A glutamate in a loop of the Rhizobium antibiotic biosynthesis monooxygenase lay against two arginines and two aromatic residues of the starting antibody Fv. The site around it spanned neighbouring helices and strands.

Target sequence: MSQQLTVIAHLVTWPEKVDEAKTAMLLLIEKTRSEDGCVDYDLHQDNDNPMEFTFYEIWKNRQAWEEHMEMPYLKEFVARGDEFFEIEPKIRFMAMISGRR

Starting Fv: VH: EVQLLESGGGLVQPGGSLRLSCAASGFIFFIYRMSWVRQAPGKGLEWVSSIRFSGKRTYYADSVKGRFTISRDNSKNTLYLQMNSLRAEDTAVYYCARVSYGFDGNDLYIDVWGQGTTVTVSS VL: QAVLTQPASLSASPGASASLTCTLRSGINVESLAIYWYQQKPGSPPQYLLRYYSDSDKQQGSGVPSRFSGSKDASANAGILLISGLQSEDEADYYCMIQNSNKLVFGGGTKLTVL

Co-folded model of the target and the binder:
């Protein structure tokens, strides 16, 4: 088994686009969690800054995440990125070293 | 491995046009801002243009605004620079550049450079 | 008026240190922004070296030796690239860069010769 991949994606919306972007991001959740390679896929909004969002993701391997990025619904979402987001997504790839409970 | 491969340079007369291409591989192209940076012979680096990840917002140096058009095709992992109304001072090596935000920072920087393609504007 | 000014050339001996300056135009405060440094060897594209905003907010490029470091001289309104323990392969052109809004701005570059 390939090592699981943790992905942290940080997104910052335009001030006037918080609700529209949140709605669009929430539509990704059910579809993404149905992907065979998806272990966890959770969207978070910052408690202090409503424009800031974080996807916490765990994938079976790097290839599973790359296949996710090729899904039509994700490409469609990213194509609207300049409409929603003030900056490019900040993405980190990590390996969980503590293990899961 | 991350790679940026430029093409489309060549010799052109003043007033002419060229289209540069940059093929990207080894990373998820459509989440990155991309830039063109040029270097005239024996001179320093000059930022030319940038384009945001979805391709709808673009930025230009004053020296090229109105003459150059940056674009991208995210389905082909390719960055473009359409150069019109070329002048002798546009003669340079043109670099494709990947722009990143550091995870801990909010400032833009170039983290990957291509090999460059040479444009010569001469009569 | 150039936004970033670098001396055109600098020479230093193997094993010594070189201090490369990048001076910002009046009206732009070096303390308010990060300074990026790039190395370019003849015939090759530039490569990212490091970023310096402050001692607690800095970044070394991947594979860049620790003998390369950044700092600022606020009284001179300048960013500084320090290269200690100079080696012959450090002979190159060095560029500073800053972000200005959605634009990137380079200095004119310094040619470092190691004699």
């Amino acid at each position: 088994m390939s090592q699981q991949l943790t992905v942290i994606a940080h997104l910052v919306t335009w001030p006037e686009k918080v609700d529209e972007a949140k709605t669009a991001m929430l539509l990704l959740i059910e579809k993404t969690r149905s992907e065979d390679g998806c272990v966890d896929y959770d969207l978070h909004q910052d408690n202090d800054n409503p424009m800031e969002f974080t996807f916490y993701e765990i994938w079976k391997n790097r290839q599973a995440w790359e296949e996710h990025m090729e899904m039509p619904y994700l490409k469609e979402f990213v194509a609207r990125g300049d409409e929603f987001f003030e900056i490019e997504p900040k993405i980190r790839f990590m390996a969980m070293i503590s293990g899961r409970r | 491995e991350v790679q940026l491969l430029e093409s489309g340079g060549g010799l052109v007369q003043p007033g002419g046009s060229l289209r540069l291409s940059c093929a990207a591989s080894g990373f998820i192209f459509f989440i990155y801002r991309m830039s063109w940076v040029r270097q005239a012979p024996g001179k320093g680096l000059e930022w030319v243009s940038s384009i945001r990840f979805s391709g709808k917002r673009t930025y230009y140096a004053d020296s090229v605004k109105g003459r150059f058009t940056i674009s991208r095709d995210n389905s082909k992992n390719t960055l473009y620079l359409q150069m019109n109304s070329l002048r002798a001072e546009d003669t340079a090596v043109y670099y494709c550049a990947r722009v990143s935000y550091g995870f801990d920072g909010n400032d833009l920087y170039i983290d990957v450079w291509g090999q460059g393609t040479t444009v010569t504007v001469s009569s | 008026q150039a936004v970033l000014t670098q001396p055109a050339s600098l020479s230093a001996s193997p094993g010594a240190s070189a201090s490369l300056t990048c001076t910002l135009r009046s009206g732009i405060n070096v303390e308010s922004l990060a300074i990026y440094w790039y190395q370019q060897k003849p015939g090759s594209p530039p490569q990212y070296l490091l970023r310096y905003y402050s001692d607690s907010d800095k970044q070394q490029g991947s594979g860049v030796p620790s003998r390369f470091s950044g700092s600022k001289d606020a009284s001179a309104n300048a960013g500084i690239l320090l290269i200690s323990g100079l080696q012959s392969e450090d002979e190159a052109d060095y560029y500073c860069m800053i972000q200005n809004s959605n634009k990137l701005v380079f200095g004119g570059g310094t040619k470092l010769t190691v004699l």

All structures and binding outcomes were computed rather than measured, and may be mistaken. Numbering is sequential along each chain. Antibody residues are marked heavy or light, and unmarked residues, such as that glutamate, Glu88, belong to the target. The parent was the best design at each step.

## Design 1

Heavy S54A, in CDR-H2, was predicted to favor binding. The serine had touched Ala79 and hydrogen-bonded to Asp82. Alanine packed against Ala79, Gly81 and Asp82 and bonded to Asp82 through its backbone, suggesting that a methyl group suited this helical surface better than a hydroxyl. This design became the parent.

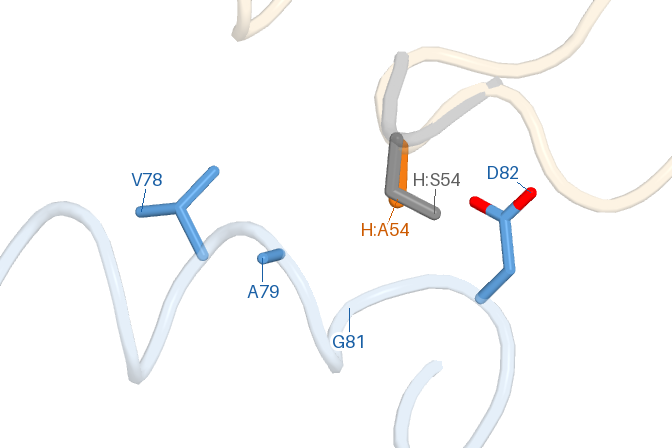
Heavy S54A beside Ala79, Gly81 and Asp82, with the old side chain gray, the new one orange and target residues blue. In every panel, a dashed line is a polar contact in that particular model; the discussion ignores those that don't recur across predictions.

## Design 2

Versus the parent, heavy R33H, R52D, F53Y and K56H were predicted to bind far worse. No reliable pose emerged. Both replaced arginines had formed salt bridges with Glu88, so losing them and adding an acid probably mismatched this acidic patch. The parent was retained.

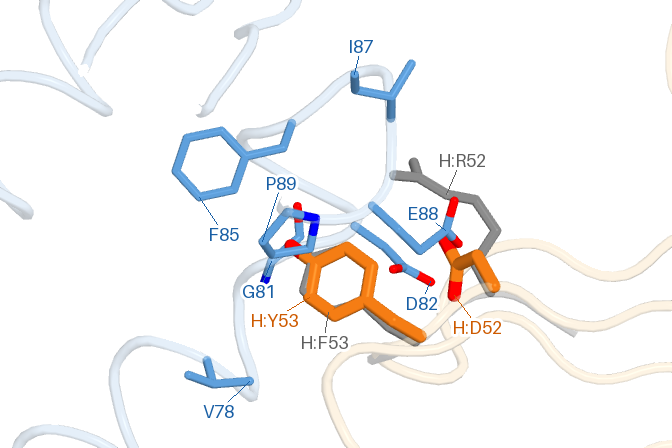
Heavy F53Y and R52D, overlaid on the parent's pose, near Val78, Asp82 and Glu88.

## Design 3

Carrying heavy I28M, R52N, F53T and K56N, the Fv was expected to be a far weaker binder and was set aside. It could not be placed with confidence. Loss of the heavy Arg52 salt bridge and the heavy Phe53 ring, which had spanned Val78 and Pro89, may have contributed.

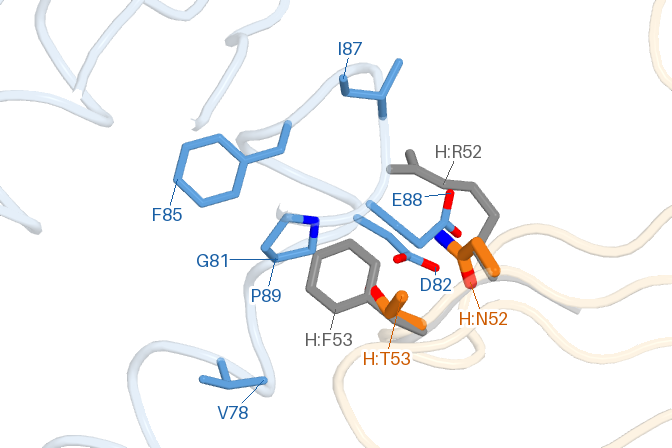
Heavy F53T and R52N, overlaid on the parent's pose, near Val78, Glu88 and Pro89.

## Design 4

With heavy I31V and R52K, the Fv was predicted to bind about as strongly, and the parent stayed. Valine kept the Ile91 contact and added Pro89. Lysine preserved the Glu88 salt bridge and the hydrogen bond to the Phe85 backbone, suggesting that either long, positive side chain could serve here.

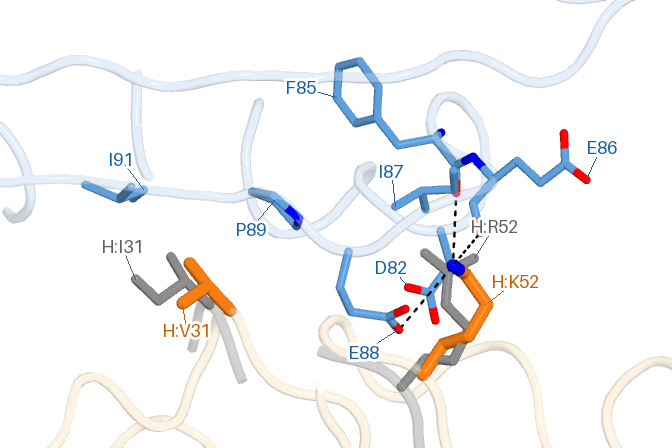
Heavy R52K and I31V with Phe85, Glu88, Pro89 and Ile91.

## Design 5

As a variant of the parent, heavy F53K was a far weaker binder in the prediction and was dropped. Phenylalanine had packed against Val78, Gly81, Glu88 and Pro89. Lysine kept only the Glu88 packing, although it hydrogen-bonded to the Pro89 backbone, and heavy Arg52 lost its Glu88 salt bridge. A flexible, charged chain apparently could not replace the ring between helix and loop.

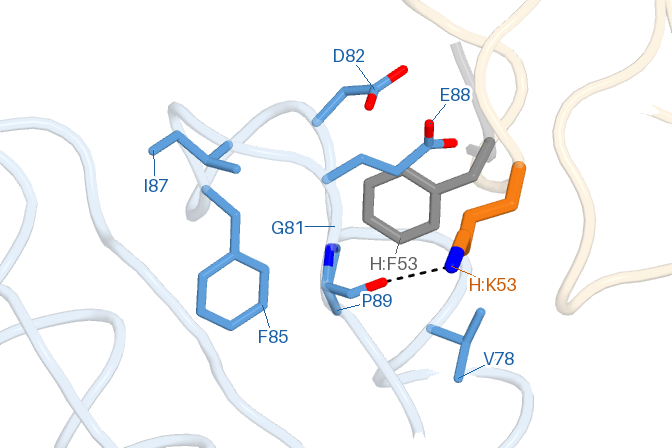
Heavy F53K among Val78, Gly81, Glu88 and Pro89.

## Design 6

Heavy F53Q and Y101Q were predicted to disfavor binding strongly and were not kept. Heavy Gln53 touched only Glu88, while heavy Gln101 traded the tyrosine's Ile87 and Glu88 contacts for Pro89 and Lys90. Lost nonpolar packing at heavy position 53 was again a plausible cause, though not isolated here.

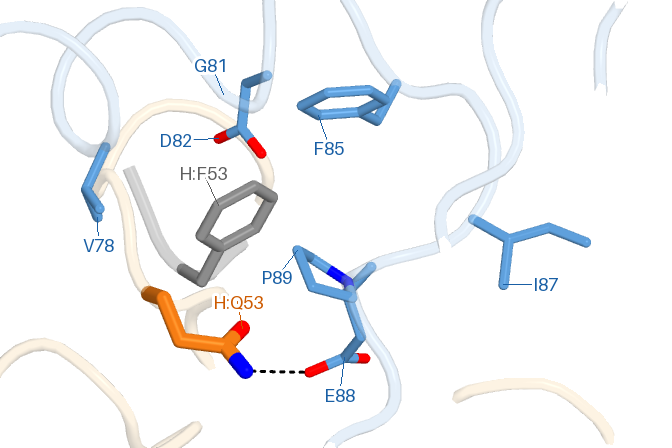
Heavy F53Q near Val78, Glu88 and Pro89.

## Design 7

Relative to the parent, heavy F30Y, A54S and Y101R with light N100D bound worse in the prediction and were discarded. Heavy Tyr30 added contact with Lys75, and heavy Ser54 gave up the alanine's packing against Gly81 and Asp82. Heavy Arg101 formed a salt bridge with Glu88 while heavy Arg52 lost its own, perhaps through competition. Light position 100 made no stable contact before or after.

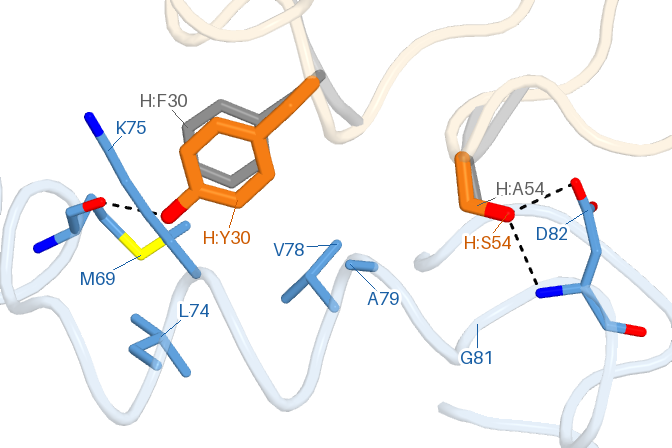
Heavy A54S and F30Y with Met69, Lys75, Ala79 and Asp82.

## Design 8

Bearing heavy I28V, R33G, R52D and Y101M, the Fv was expected to bind far more weakly, leaving the parent in place. Its pose was uncertain. Three side chains that had bonded to Glu88 were removed together, and the new aspartate may have been repelled by Asp82 and Glu88.

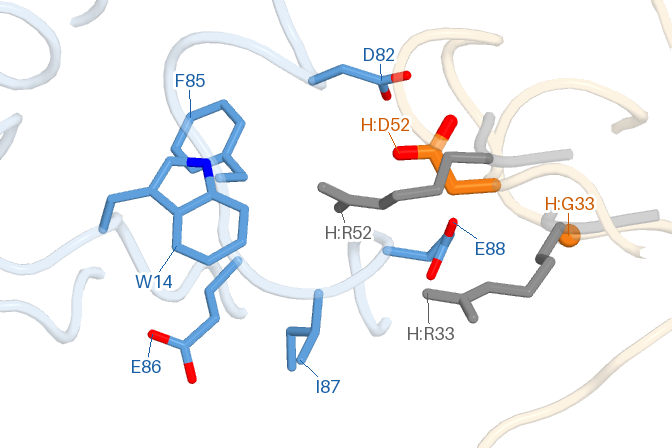
Heavy R52D and R33G, overlaid on the parent's pose, near Asp82 and Glu88.

## Design 9

After heavy I31V, R52V, A54H and D104E, the Fv was predicted to bind much less strongly and was not kept. Heavy Val52 only grazed the loop that arginine had gripped. Heavy His54 reached that loop's backbone, but heavy Phe53 lost Val78 and Gly81, suggesting that CDR-H2 had shifted. Heavy Val31 added Pro89, and heavy position 104 remained peripheral.

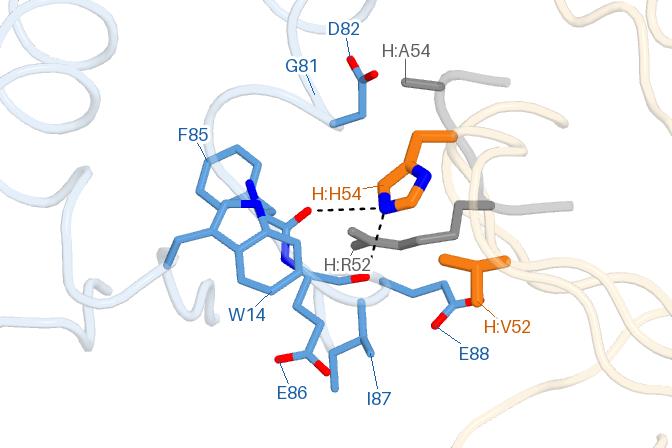
Heavy A54H and R52V beside Asp82, Phe85, Glu86 and Glu88.

## Design 10

The variant with heavy Y101V and F103W, both in CDR-H3, was a stronger predicted binder and became the parent. Valine gave up the tyrosine's hydrogen bonds to Glu88 and packed against Ile87 and Lys90. Where phenylalanine had made no stable contact, tryptophan lay along Lys90, Ile91 and Arg92, with a backbone hydrogen bond to Lys90. The larger ring may have covered this strand better, but the two changes were not separated.

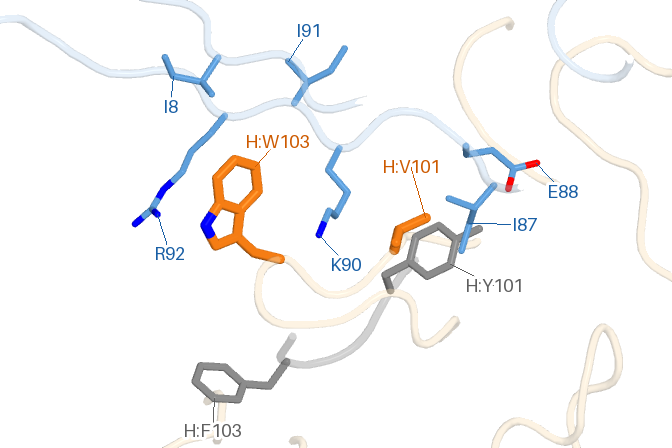
Heavy Y101V and F103W with Ile87, Lys90, Ile91 and Arg92.

## Design 11

Heavy F53W, G55M, R57Y and G105I were computed to disfavor binding greatly and were dropped. Heavy Trp53 kept the phenylalanine's contacts and added Phe85 and Asp82. However, heavy Tyr57 lacked the arginine's hydrogen bonds to Asp82, and heavy Arg52 lost its Glu88 salt bridge. Neither glycine replacement gained a contact. The added bulk may have disturbed the polar network.

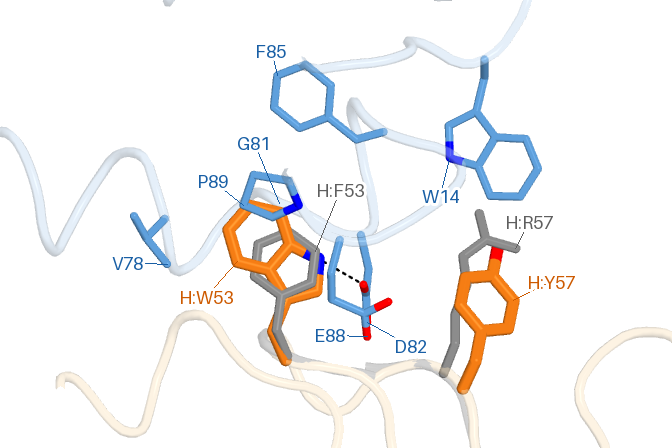
Heavy F53W and R57Y with Trp14, Val78, Asp82 and Phe85.

## Design 12

Compared with the parent, heavy R52A was predicted to bind worse and was not adopted. Arginine had formed salt bridges with Asp82 and Glu88 and hydrogen bonds to the backbones of Phe85 and Ile87. Alanine scarcely reached either acid, suggesting that the arginine's length and charge had helped.

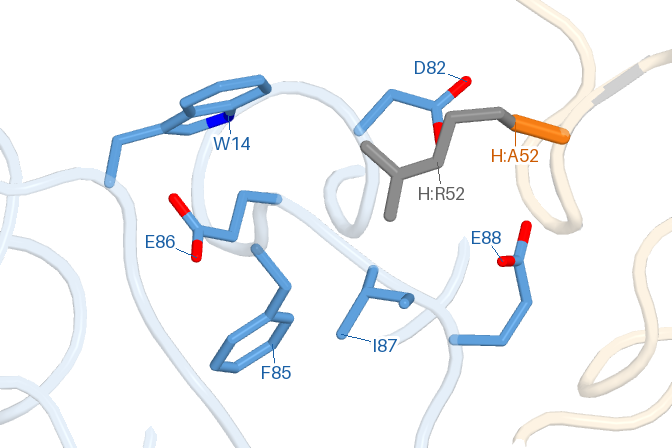
Heavy R52A facing Asp82, Phe85, Ile87 and Glu88.

## Design 13

Carrying heavy I28W, G55R, R57Y and N106L, the Fv was expected to be far weaker than the parent, which was retained. No dependable pose was available to explain this. In the parent, these positions had packed against Trp65 and supplied hydrogen bonds to Asp82 and Lys90.

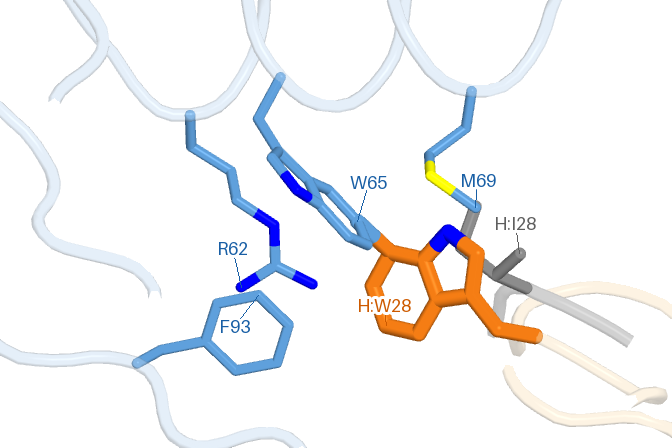
Heavy I28W, overlaid on the parent's pose, near Trp65 and Met69.

## Design 14

Given heavy F30Y, R52S, W103F and N106R, the Fv was predicted to bind about as strongly, so the parent stood. Heavy Ser52 replaced the arginine's network with a hydrogen bond to Asp82, and heavy Phe103 lost the tryptophan's hold on the strand. New contacts may have compensated: heavy Arg106 formed salt bridges with the target's Glu52 and Glu86, and heavy Tyr30 reached Lys75 and the Met69 backbone.

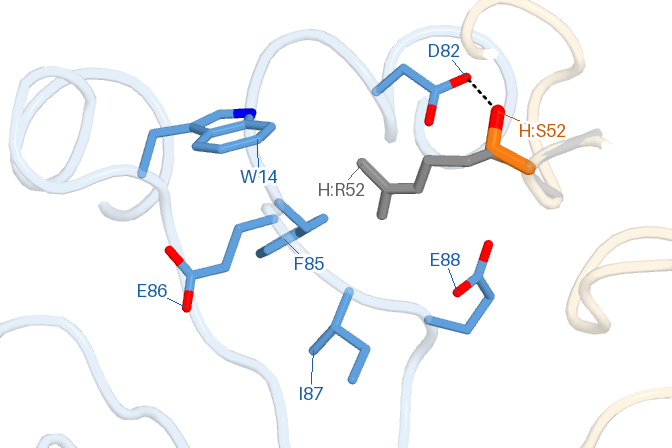
Heavy R52S near Asp82, Glu86 and Glu88.

## Design 15

As a variant of the parent, heavy I28V, F30Y, G102Y and D104E gave a stronger predicted binder and were carried forward. Heavy Tyr30 kept the phenylalanine's packing against Met69 and Val78, added Lys75 and hydrogen-bonded to the Met69 backbone. Heavy Val28 still met Trp65, while heavy Tyr102 and heavy Glu104 only brushed the target. The added helix contacts offered the simplest explanation, although heavy F30Y was never tested alone.

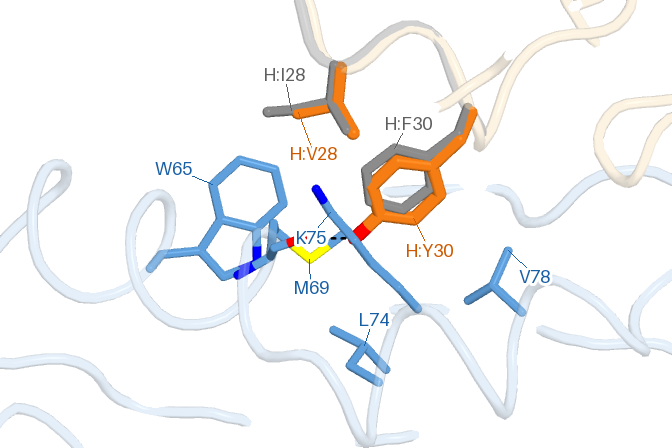
Heavy F30Y and I28V with Trp65, Met69, Lys75 and Val78.

## Design 16

Heavy Y30W, F53N, K56R and Y102E were predicted to disfavor binding strongly and were discarded. Heavy Trp30 lost the hydrogen bond to Met69, and heavy Asn53 lost the ring's packing against Val78, Gly81 and Pro89. A new bond from heavy Arg56 to the Ala79 backbone apparently did not compensate, and heavy Glu102 stayed at the fringe.

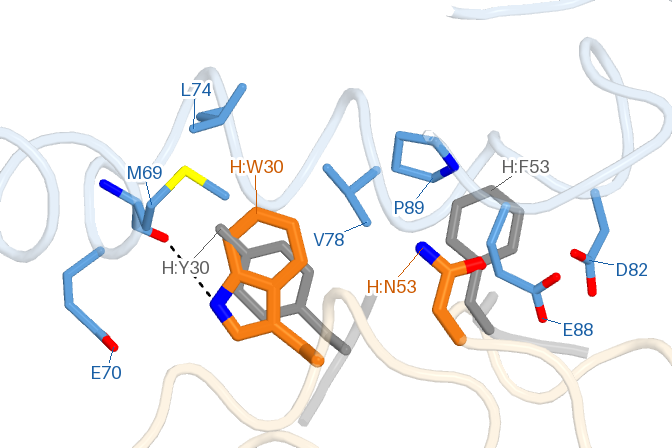
Heavy F53N and Y30W with Met69, Leu74, Val78 and Glu88.

## The final design

Design 15 was the best overall and was predicted to bind far better than the start, with a confidently modelled interface. It carried heavy I28V, F30Y, S54A, Y101V, G102Y, F103W and D104E.

Final Fv: VH: EVQLLESGGGLVQPGGSLRLSCAASGFVFYIYRMSWVRQAPGKGLEWVSSIRFAGKRTYYADSVKGRFTISRDNSKNTLYLQMNSLRAEDTAVYYCARVSVYWEGNDLYIDVWGQGTTVTVSS VL: QAVLTQPASLSASPGASASLTCTLRSGINVESLAIYWYQQKPGSPPQYLLRYYSDSDKQQGSGVPSRFSGSKDASANAGILLISGLQSEDEADYYCMIQNSNKLVFGGGTKLTVL

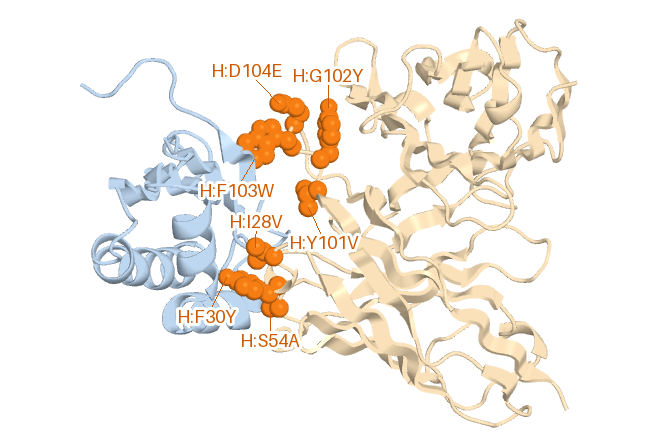
The final complex, with the target pale blue, the Fv pale orange and side chains that differ from the start as orange spheres.

The predictions favored a heavy-chain interface centred on heavy Phe53, seated between Val78 and Pro89, with a small heavy Ala54 against the helix. Heavy Arg33 and heavy Arg52 supplied positive charge for Glu88, while the backbone of heavy positions 54 to 57 held Asp82. On the flanks, the favored combinations placed heavy Tyr30 against Met69 and Lys75, and heavy Val101 and heavy Trp103 along Ile87 to Arg92.

The predictions argued most against replacing heavy Phe53: every design that did so fared far worse, although only lysine was tested alone. Heavy position 52 favored arginine or lysine, with serine tolerated only alongside new contacts elsewhere. Combinations that put an acid there, or that enlarged heavy Gly55 while replacing heavy Arg57, were also strongly disfavored.